The target is a tetrapyrrole biosynthesis uroporphyrinogen III synthase domain-containing protein from Alphaproteobacteria.

Target sequence: MNVFVVREIKDAFETVRDLEKIGINAKPLPITKCNYKKIPNHKIKYDFILLTSVKSIMIFIRFIDLYKKIHSTIPKIFTVGIETANALKKNSFKNFFVSKGNSHNLSELVISHTKIYSKGLWLCGLHRKRVLKTKLLENKRFLKEKIVYEMAFRDISKNSQIDEKECFSNNVFIVNSSRNIQLLTETLKKLKTFENFLKKSKIFCMSPNIKEEALSLGWKNILILKKNSRKSFLKEVKMILDSN

Starting minibinder: MDDDDELIDLDGDFVLDAVPIVSPSGSVLRLRAVFRNGEQMSKLIIDSPGKRRRVFYFTDEDKAVNLADYLRKQ

Predicted starting complex, target first:
Amino acid sequence: MNVFVVREIKDAFETVRDLEKIGINAKPLPITKCNYKKIPNHKIKYDFILLTSVKSIMIFIRFIDLYKKIHSTIPKIFTVGIETANALKKNSFKNFFVSKGNSHNLSELVISHTKIYSKGLWLCGLHRKRVLKTKLLENKRFLKEKIVYEMAFRDISKNSQIDEKECFSNNVFIVNSSRNIQLLTETLKKLKTFENFLKKSKIFCMSPNIKEEALSLGWKNILILKKNSRKSFLKEVKMILDSN
Amino acid sequence: MDDDDELIDLDGDFVLDAVPIVSPSGSVLRLRAVFRNGEQMSKLIIDSPGKRRRVFYFTDEDKAVNLADYLRKQ
Repeated sequence: MNVFVVREIKDAFETVRDLEKIGINAKPLPITKCNYKKIPNHKIKYDFILLTSVKSIMIFIRFIDLYKKIHSTIPKIFTVGIETANALKKNSFKNFFVSKGNSHNLSELVISHTKIYSKGLWLCGLHRKRVLKTKLLENKRFLKEKIVYEMAFRDISKNSQIDEKECFSNNVFIVNSSRNIQLLTETLKKLKTFENFLKKSKIFCMSPNIKEEALSLGWKNILILKKNSRKSFLKEVKMILDSN
Repeated sequence: MDDDDELIDLDGDFVLDAVPIVSPSGSVLRLRAVFRNGEQMSKLIIDSPGKRRRVFYFTDEDKAVNLADYLRKQ
């Protein structure tokens, strides 16, 4: 049995490490790589900053250190999810808001803690949903989007991280986004044994949206993991694999 | 003033991207993004029991990934 973790390079290695700590032998399948962009203009004054991924945190730290030198106040900081919040805590930030993991909850949190006409900065990725900006603008909060990272495709078929013989194994692919199931599928299409992967492999995914995407791409065996926290996610994977 | 005119290049290590992997032999691996002369590279740090720290820099991130994947099983 092969358990593949289909994520960005560093996230894949981290998840494999955590699975191995609980007795699951797993393999990283780093389908994307993180390309970081330049630090945005710190001379512009902002009332709030949005951080929706751990990938933005190091650029944010560099940005805010420069910002503090020339502005008398720092913006209110809004984050999404426990991983981003923990990264801020590890870097000695104490004063920030943490939203649940959807754009509606984040927009409501911003609106409830800012005045109308507030100007925000979103340190974001290239691949992002635009509904957050639209929602804030409807409530007269302005949001400047600055792309500070890109999750670029990485062709794992060229790097011998999965080969055609793997189609005869019992394979599990753990996939955390609709984009990553698309990229995995496109990569495996290059293999002669692609149809065998689709029919035999199991997809463990995080949401109904990912399951629907996987079905549309031809995957046959898809399980939605019931837990959304990192700790409960790892335990649920172990329970399912141990019961089989 | 144009936002693009005030962009600042990244330099040095991105510590938050370090993933401490412990191999069966007790080696600790850290894979980081690092910027040198404005260029993103991969840095692999290897701390093995009884040995000096080894540090490798890769412009080809695939080589860094392949080495890290091999070493984490040693």

All structures and changes in binding described here are computational predictions, not measurements.

Round 1 makes two mutations in the binder's helix, E61K and D62E, and the variant scores far below the starting design, which remains the template. In the template, Glu61 rests against target Ile9 and Asp62 forms a salt bridge with target Arg154. The variant cannot be placed reliably, so its contacts are unknown. Reversing a charge near basic target residues may be costly, but this round cannot separate the two mutations.

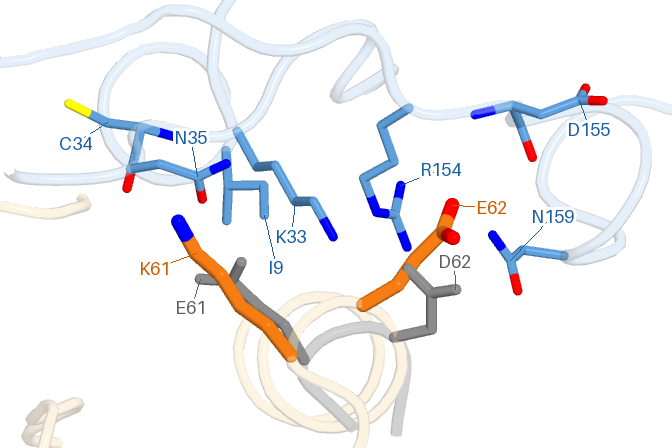
E61K and D62E laid onto the template's pose, with old side chains in gray, new ones in orange and target residues, including Ile9, Lys33 and Arg154, in blue. Each close-up shows one of several predicted models, with close polar atoms joined by dashes; a bond that most other predictions lack is treated as absent in the text.

Round 2 tries E61D, and computed binding goes up. The shorter acid trades its contact with target Ile9 for a salt bridge with target Lys33, which probably makes better use of its charge. Nearby, binder Val65 gains target Pro30 and loses Arg154. E61D joins the template.

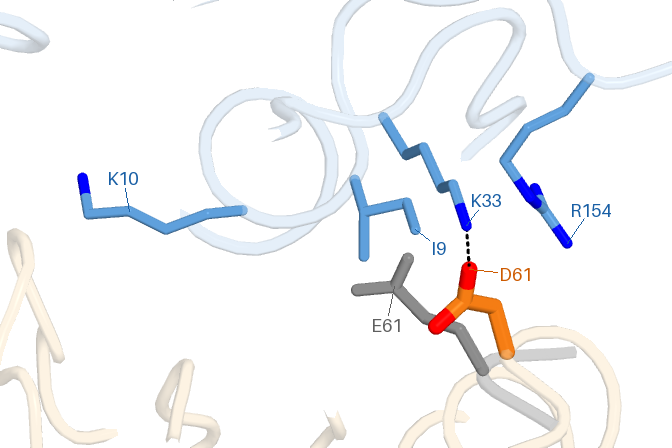
E61D beside target Ile9, Lys10, Lys33 and Arg154.

Round 3 combines D17Q and I21L in the binder's first strand, and the modelled interaction gets much stronger. Asp17 only grazes target Lys10, whereas Gln17 lies against target Lys10 and Tyr36 and hydrogen bonds to Glu8 and Tyr36. A longer, neutral amide plausibly suits a site next to a glutamate better than an acid does. Binder Leu21 keeps the isoleucine's contact with target Phe13 and adds Arg17. The pose also shifts, bringing binder Val19 and Leu31 onto Phe13. Neither mutation can be credited alone, and both are carried forward.

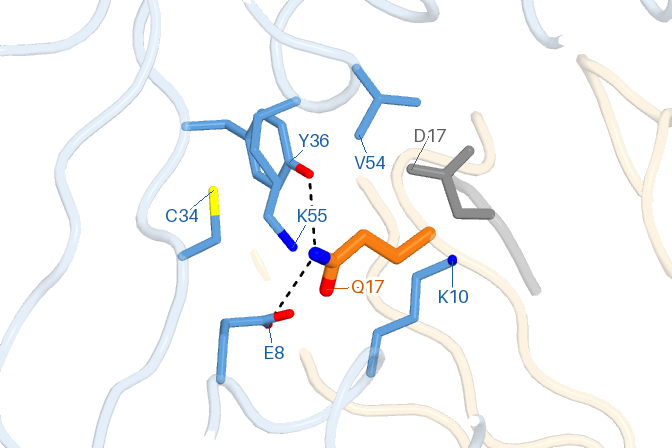
D17Q among target residues including Glu8, Lys10 and Tyr36.

Round 4 tests D62E alone, which is predicted to destabilize the complex. Binder Asp62 makes a salt bridge with target Arg154 and a hydrogen bond with Asn159, while Glu62 hardly reaches Arg154. The extra methylene seems to move the carboxylate out of register. Binder Asp61 picks up a bridge to Arg154, apparently without making up the loss, so Asp62 stays.

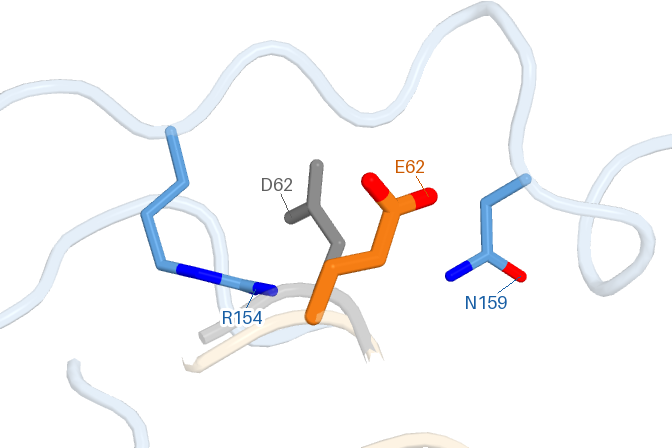
D62E with target Arg154 and Asn159.

Round 5 introduces D69N in the helix and leaves computed binding about the same. Acid and amide both sit against target Phe13 and Pro28, suggesting that shape matters more than charge here. The template keeps Asp69.

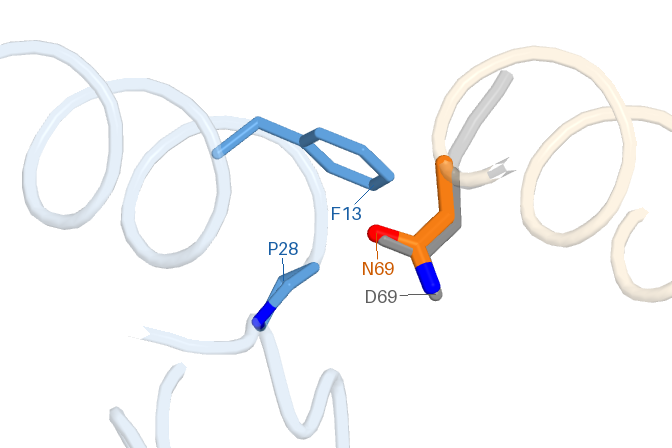
D69N next to target Phe13 and Pro28.

In round 6, Q40M in the binder's third strand sends computed binding sharply down. Gln40 hydrogen bonds to the backbone of target Cys34 and Tyr36. Methionine touches Tyr36 but has no amide to make those bonds, a likely cause of the drop. The hydrogen bonds from binder Gln17 to target Tyr36 and from the backbone of binder Pro20 to target Arg17 also disappear. The mutation is dropped.

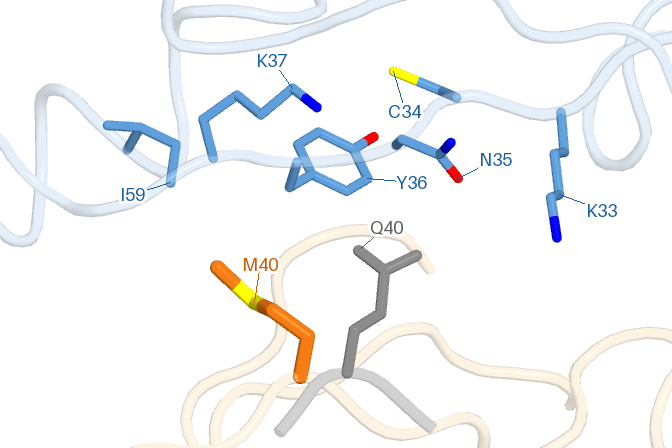
Q40M with the target stretch from Lys33 to Lys37, and Ile59.

Round 7 makes K73R near the end of the helix, and the variant scores about level with the template. Binder Lys73 has no lasting contact with the target, and arginine only brushes target Ala26 and Lys27. The position appears peripheral, and lysine is retained.

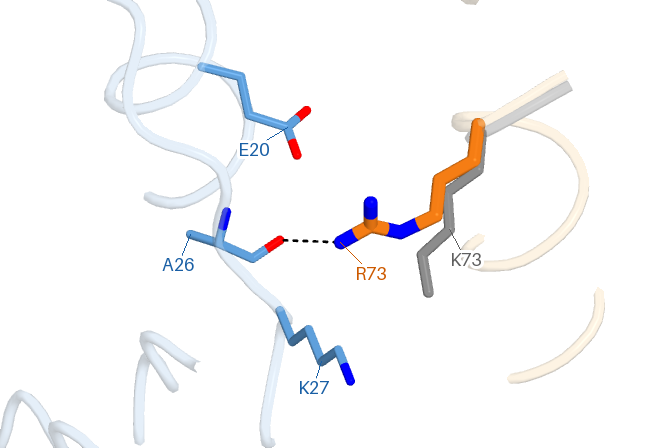
K73R near target Glu20, Ala26 and Lys27.

Round 8 pairs V19H with R72I, and the modelled interaction gets much weaker. In the first strand, Val19 nestles against target Lys10, Phe13 and Glu14; the larger, more polar histidine keeps only Glu14. In the helix, Arg72 leans on target Phe13, forms a salt bridge with Glu20 and hydrogen bonds to the backbone of Ala26, and isoleucine keeps none of this. The pose shifts, and binder Gln17 loses its bond to target Glu8. Either mutation could be responsible, and neither is kept.

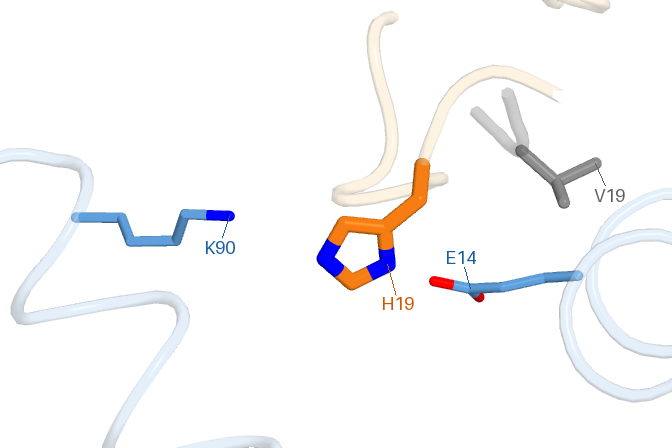
V19H with target Glu14 and Lys90, the old binder laid onto the new pose.

Round 9 puts V65Y in the helix, and the result scores far below the template. Val65 fits among target Ile9, Phe13 and Pro30, while tyrosine contacts only Ile9. The ring is probably too large for this hydrophobic patch. Further along the helix, Asp69 loses target Pro28 and Arg72 loses its bond to target Ala26. Val65 stays.

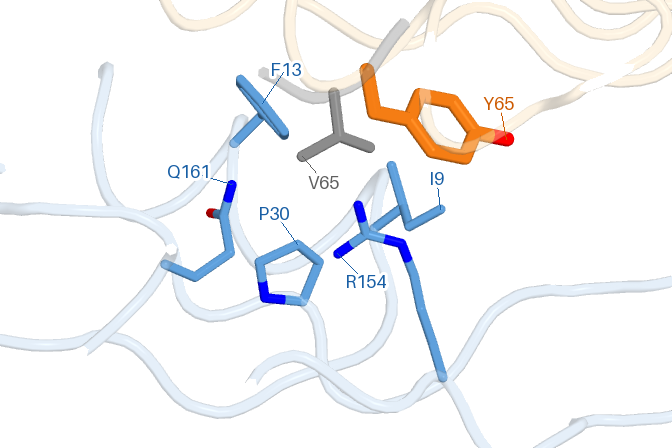
V65Y among target residues including Ile9, Phe13 and Pro30.

Round 10 tries Q40N, which is predicted to destabilize the complex greatly. Binder Asn40 touches target Asn35 and Tyr36 and still bonds to the Tyr36 backbone, but the bond to Cys34 is gone. The pose shifts, and binder Val19 leaves target Phe13 and Glu14. Together with Q40M, this suggests that the site needs both an amide and the reach of glutamine, which the template retains.

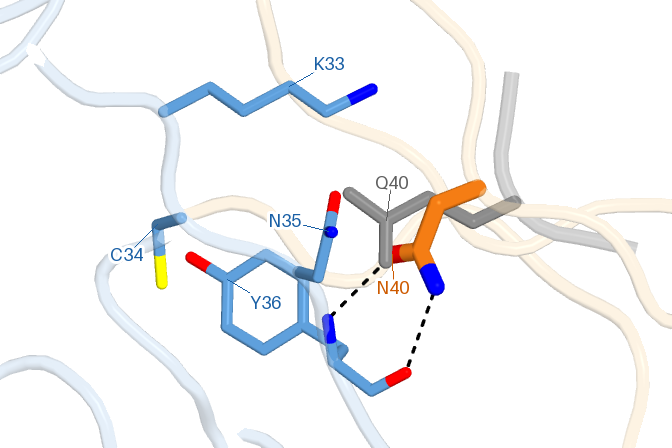
Q40N alongside target Lys33, Cys34, Asn35 and Tyr36.

With L16M in round 11, computed binding goes down. Leu16, in the binder's first strand, lies against target Tyr36, whereas methionine meets target Met58 in a shifted pose. The binder's N-terminal loop gains contacts, but its Gln17 loses target Glu8 and Lys10. The more flexible side chain may hold the strand in place less well. The template is unchanged.

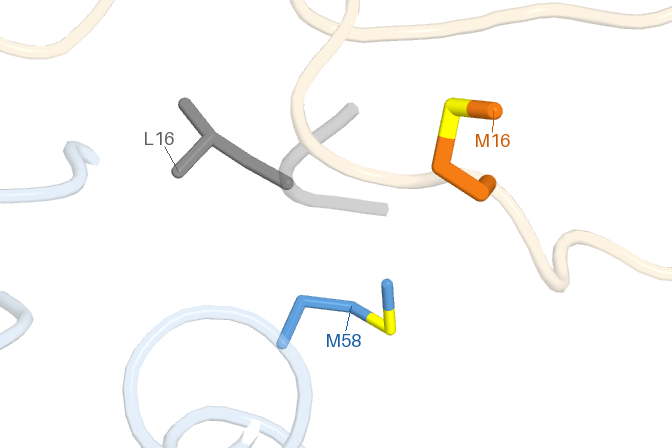
L16M with target Met58, the old binder laid onto the new pose.

Round 12 brings in V19P and N66E, and the variant scores far below the template. Binder Pro19 touches target Glu14 and Arg17 but gives up valine's contacts with Lys10 and Phe13; proline also lacks the backbone NH used in strand pairing. In the helix, Asn66 hydrogen bonds to target Gln161, while Glu66 finds no stable partner. The pose shifts as well. The cost cannot be divided between the mutations, and both are discarded.

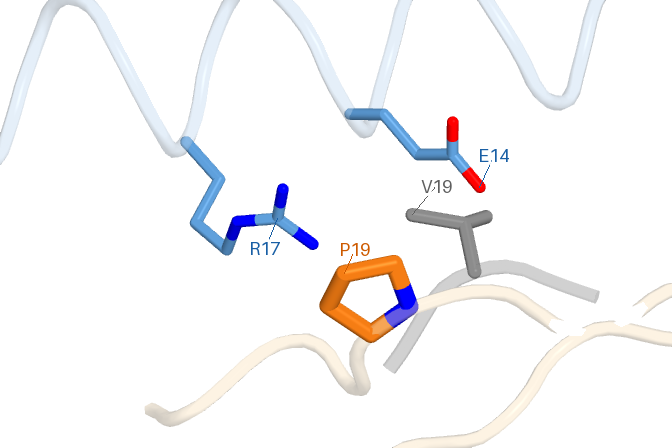
V19P with target Glu14 and Arg17, the old binder laid onto the new pose.

Round 13 tests L16I, and the modelled interaction gets much weaker. Leucine and isoleucine both contact target Tyr36, so the contacts do not explain the result. Leu16 remains in the template.

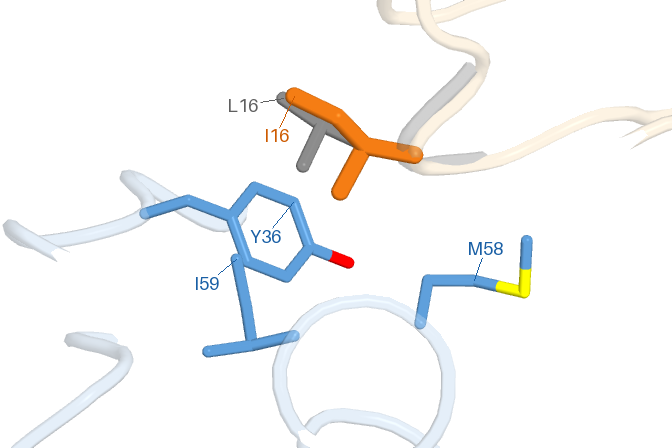
L16I near target Tyr36, Met58 and Ile59.

Round 14 makes A33T in the binder's second strand, which is predicted to stabilize the complex. In the template, Ala33 makes no consistent contact with the target. Threonine hydrogen bonds to target Lys10 and rests against Tyr36, its hydroxyl and methyl groups plausibly suiting this partly polar, partly aromatic site. Binder Leu31 and Ser42 also engage Lys10, the serine through a hydrogen bond. A33T is carried forward.

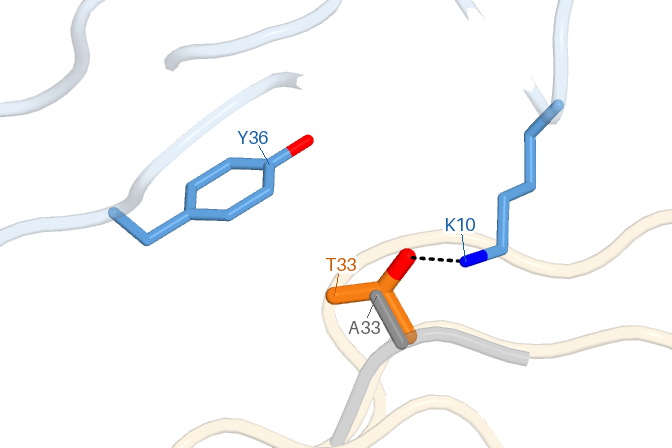
A33T with target Lys10 and Tyr36.

Round 15 combines Q17F and A68M, and computed binding goes down steeply. Binder Phe17 still touches target Lys10 but cannot make glutamine's hydrogen bonds to Glu8 and Tyr36. In the helix, Met68 contacts target Phe13 as alanine does, while binder Leu21 loses that ring and Ser42 loses its bond to target Lys10. Lost hydrogen bonds and crowding at Phe13 are both possible causes. Neither mutation is kept.

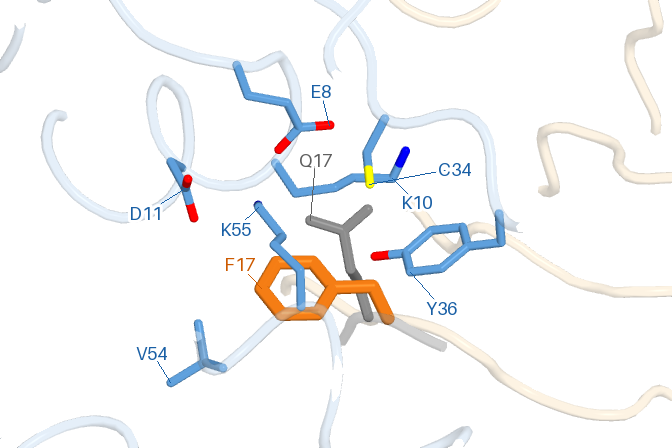
Q17F among target residues including Glu8, Lys10 and Tyr36.

The best design overall carries D17Q, I21L, A33T and E61D. It scores far above the starting design, and its interface is predicted with confidence.

Final sequence: MDDDDELIDLDGDFVLQAVPLVSPSGSVLRLRTVFRNGEQMSKLIIDSPGKRRRVFYFTDDDKAVNLADYLRKQ

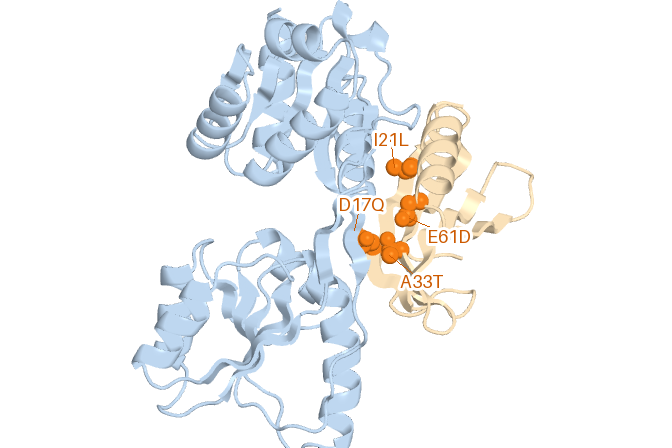
The final complex, with the target in pale blue, the binder in pale orange and the side chains of D17Q, I21L, A33T and E61D as orange spheres.

Around target Glu8, Lys10, Cys34 and Tyr36, the predictions favor neutral hydrogen-bonding side chains of suitable length: binder Gln17, Thr33 and Gln40, with Leu16 alongside. Around target Phe13, they favor aliphatic residues of modest size at binder Val19, Leu21, Val65 and Ala68, bordered by Arg72, which reaches target Glu20. Target Lys33 and Arg154 are best met by short acids, binder Asp61 and Asp62. The evidence for positions 17, 19, 21, 68 and 72 comes only from paired mutations and is less certain.

Conservative changes at binder positions 69 and 73 make little predicted difference. The predictions argue against a bulky ring at 65, a longer acid at 62, a shorter or nonpolar side chain at 40, and even methionine or isoleucine in place of Leu16.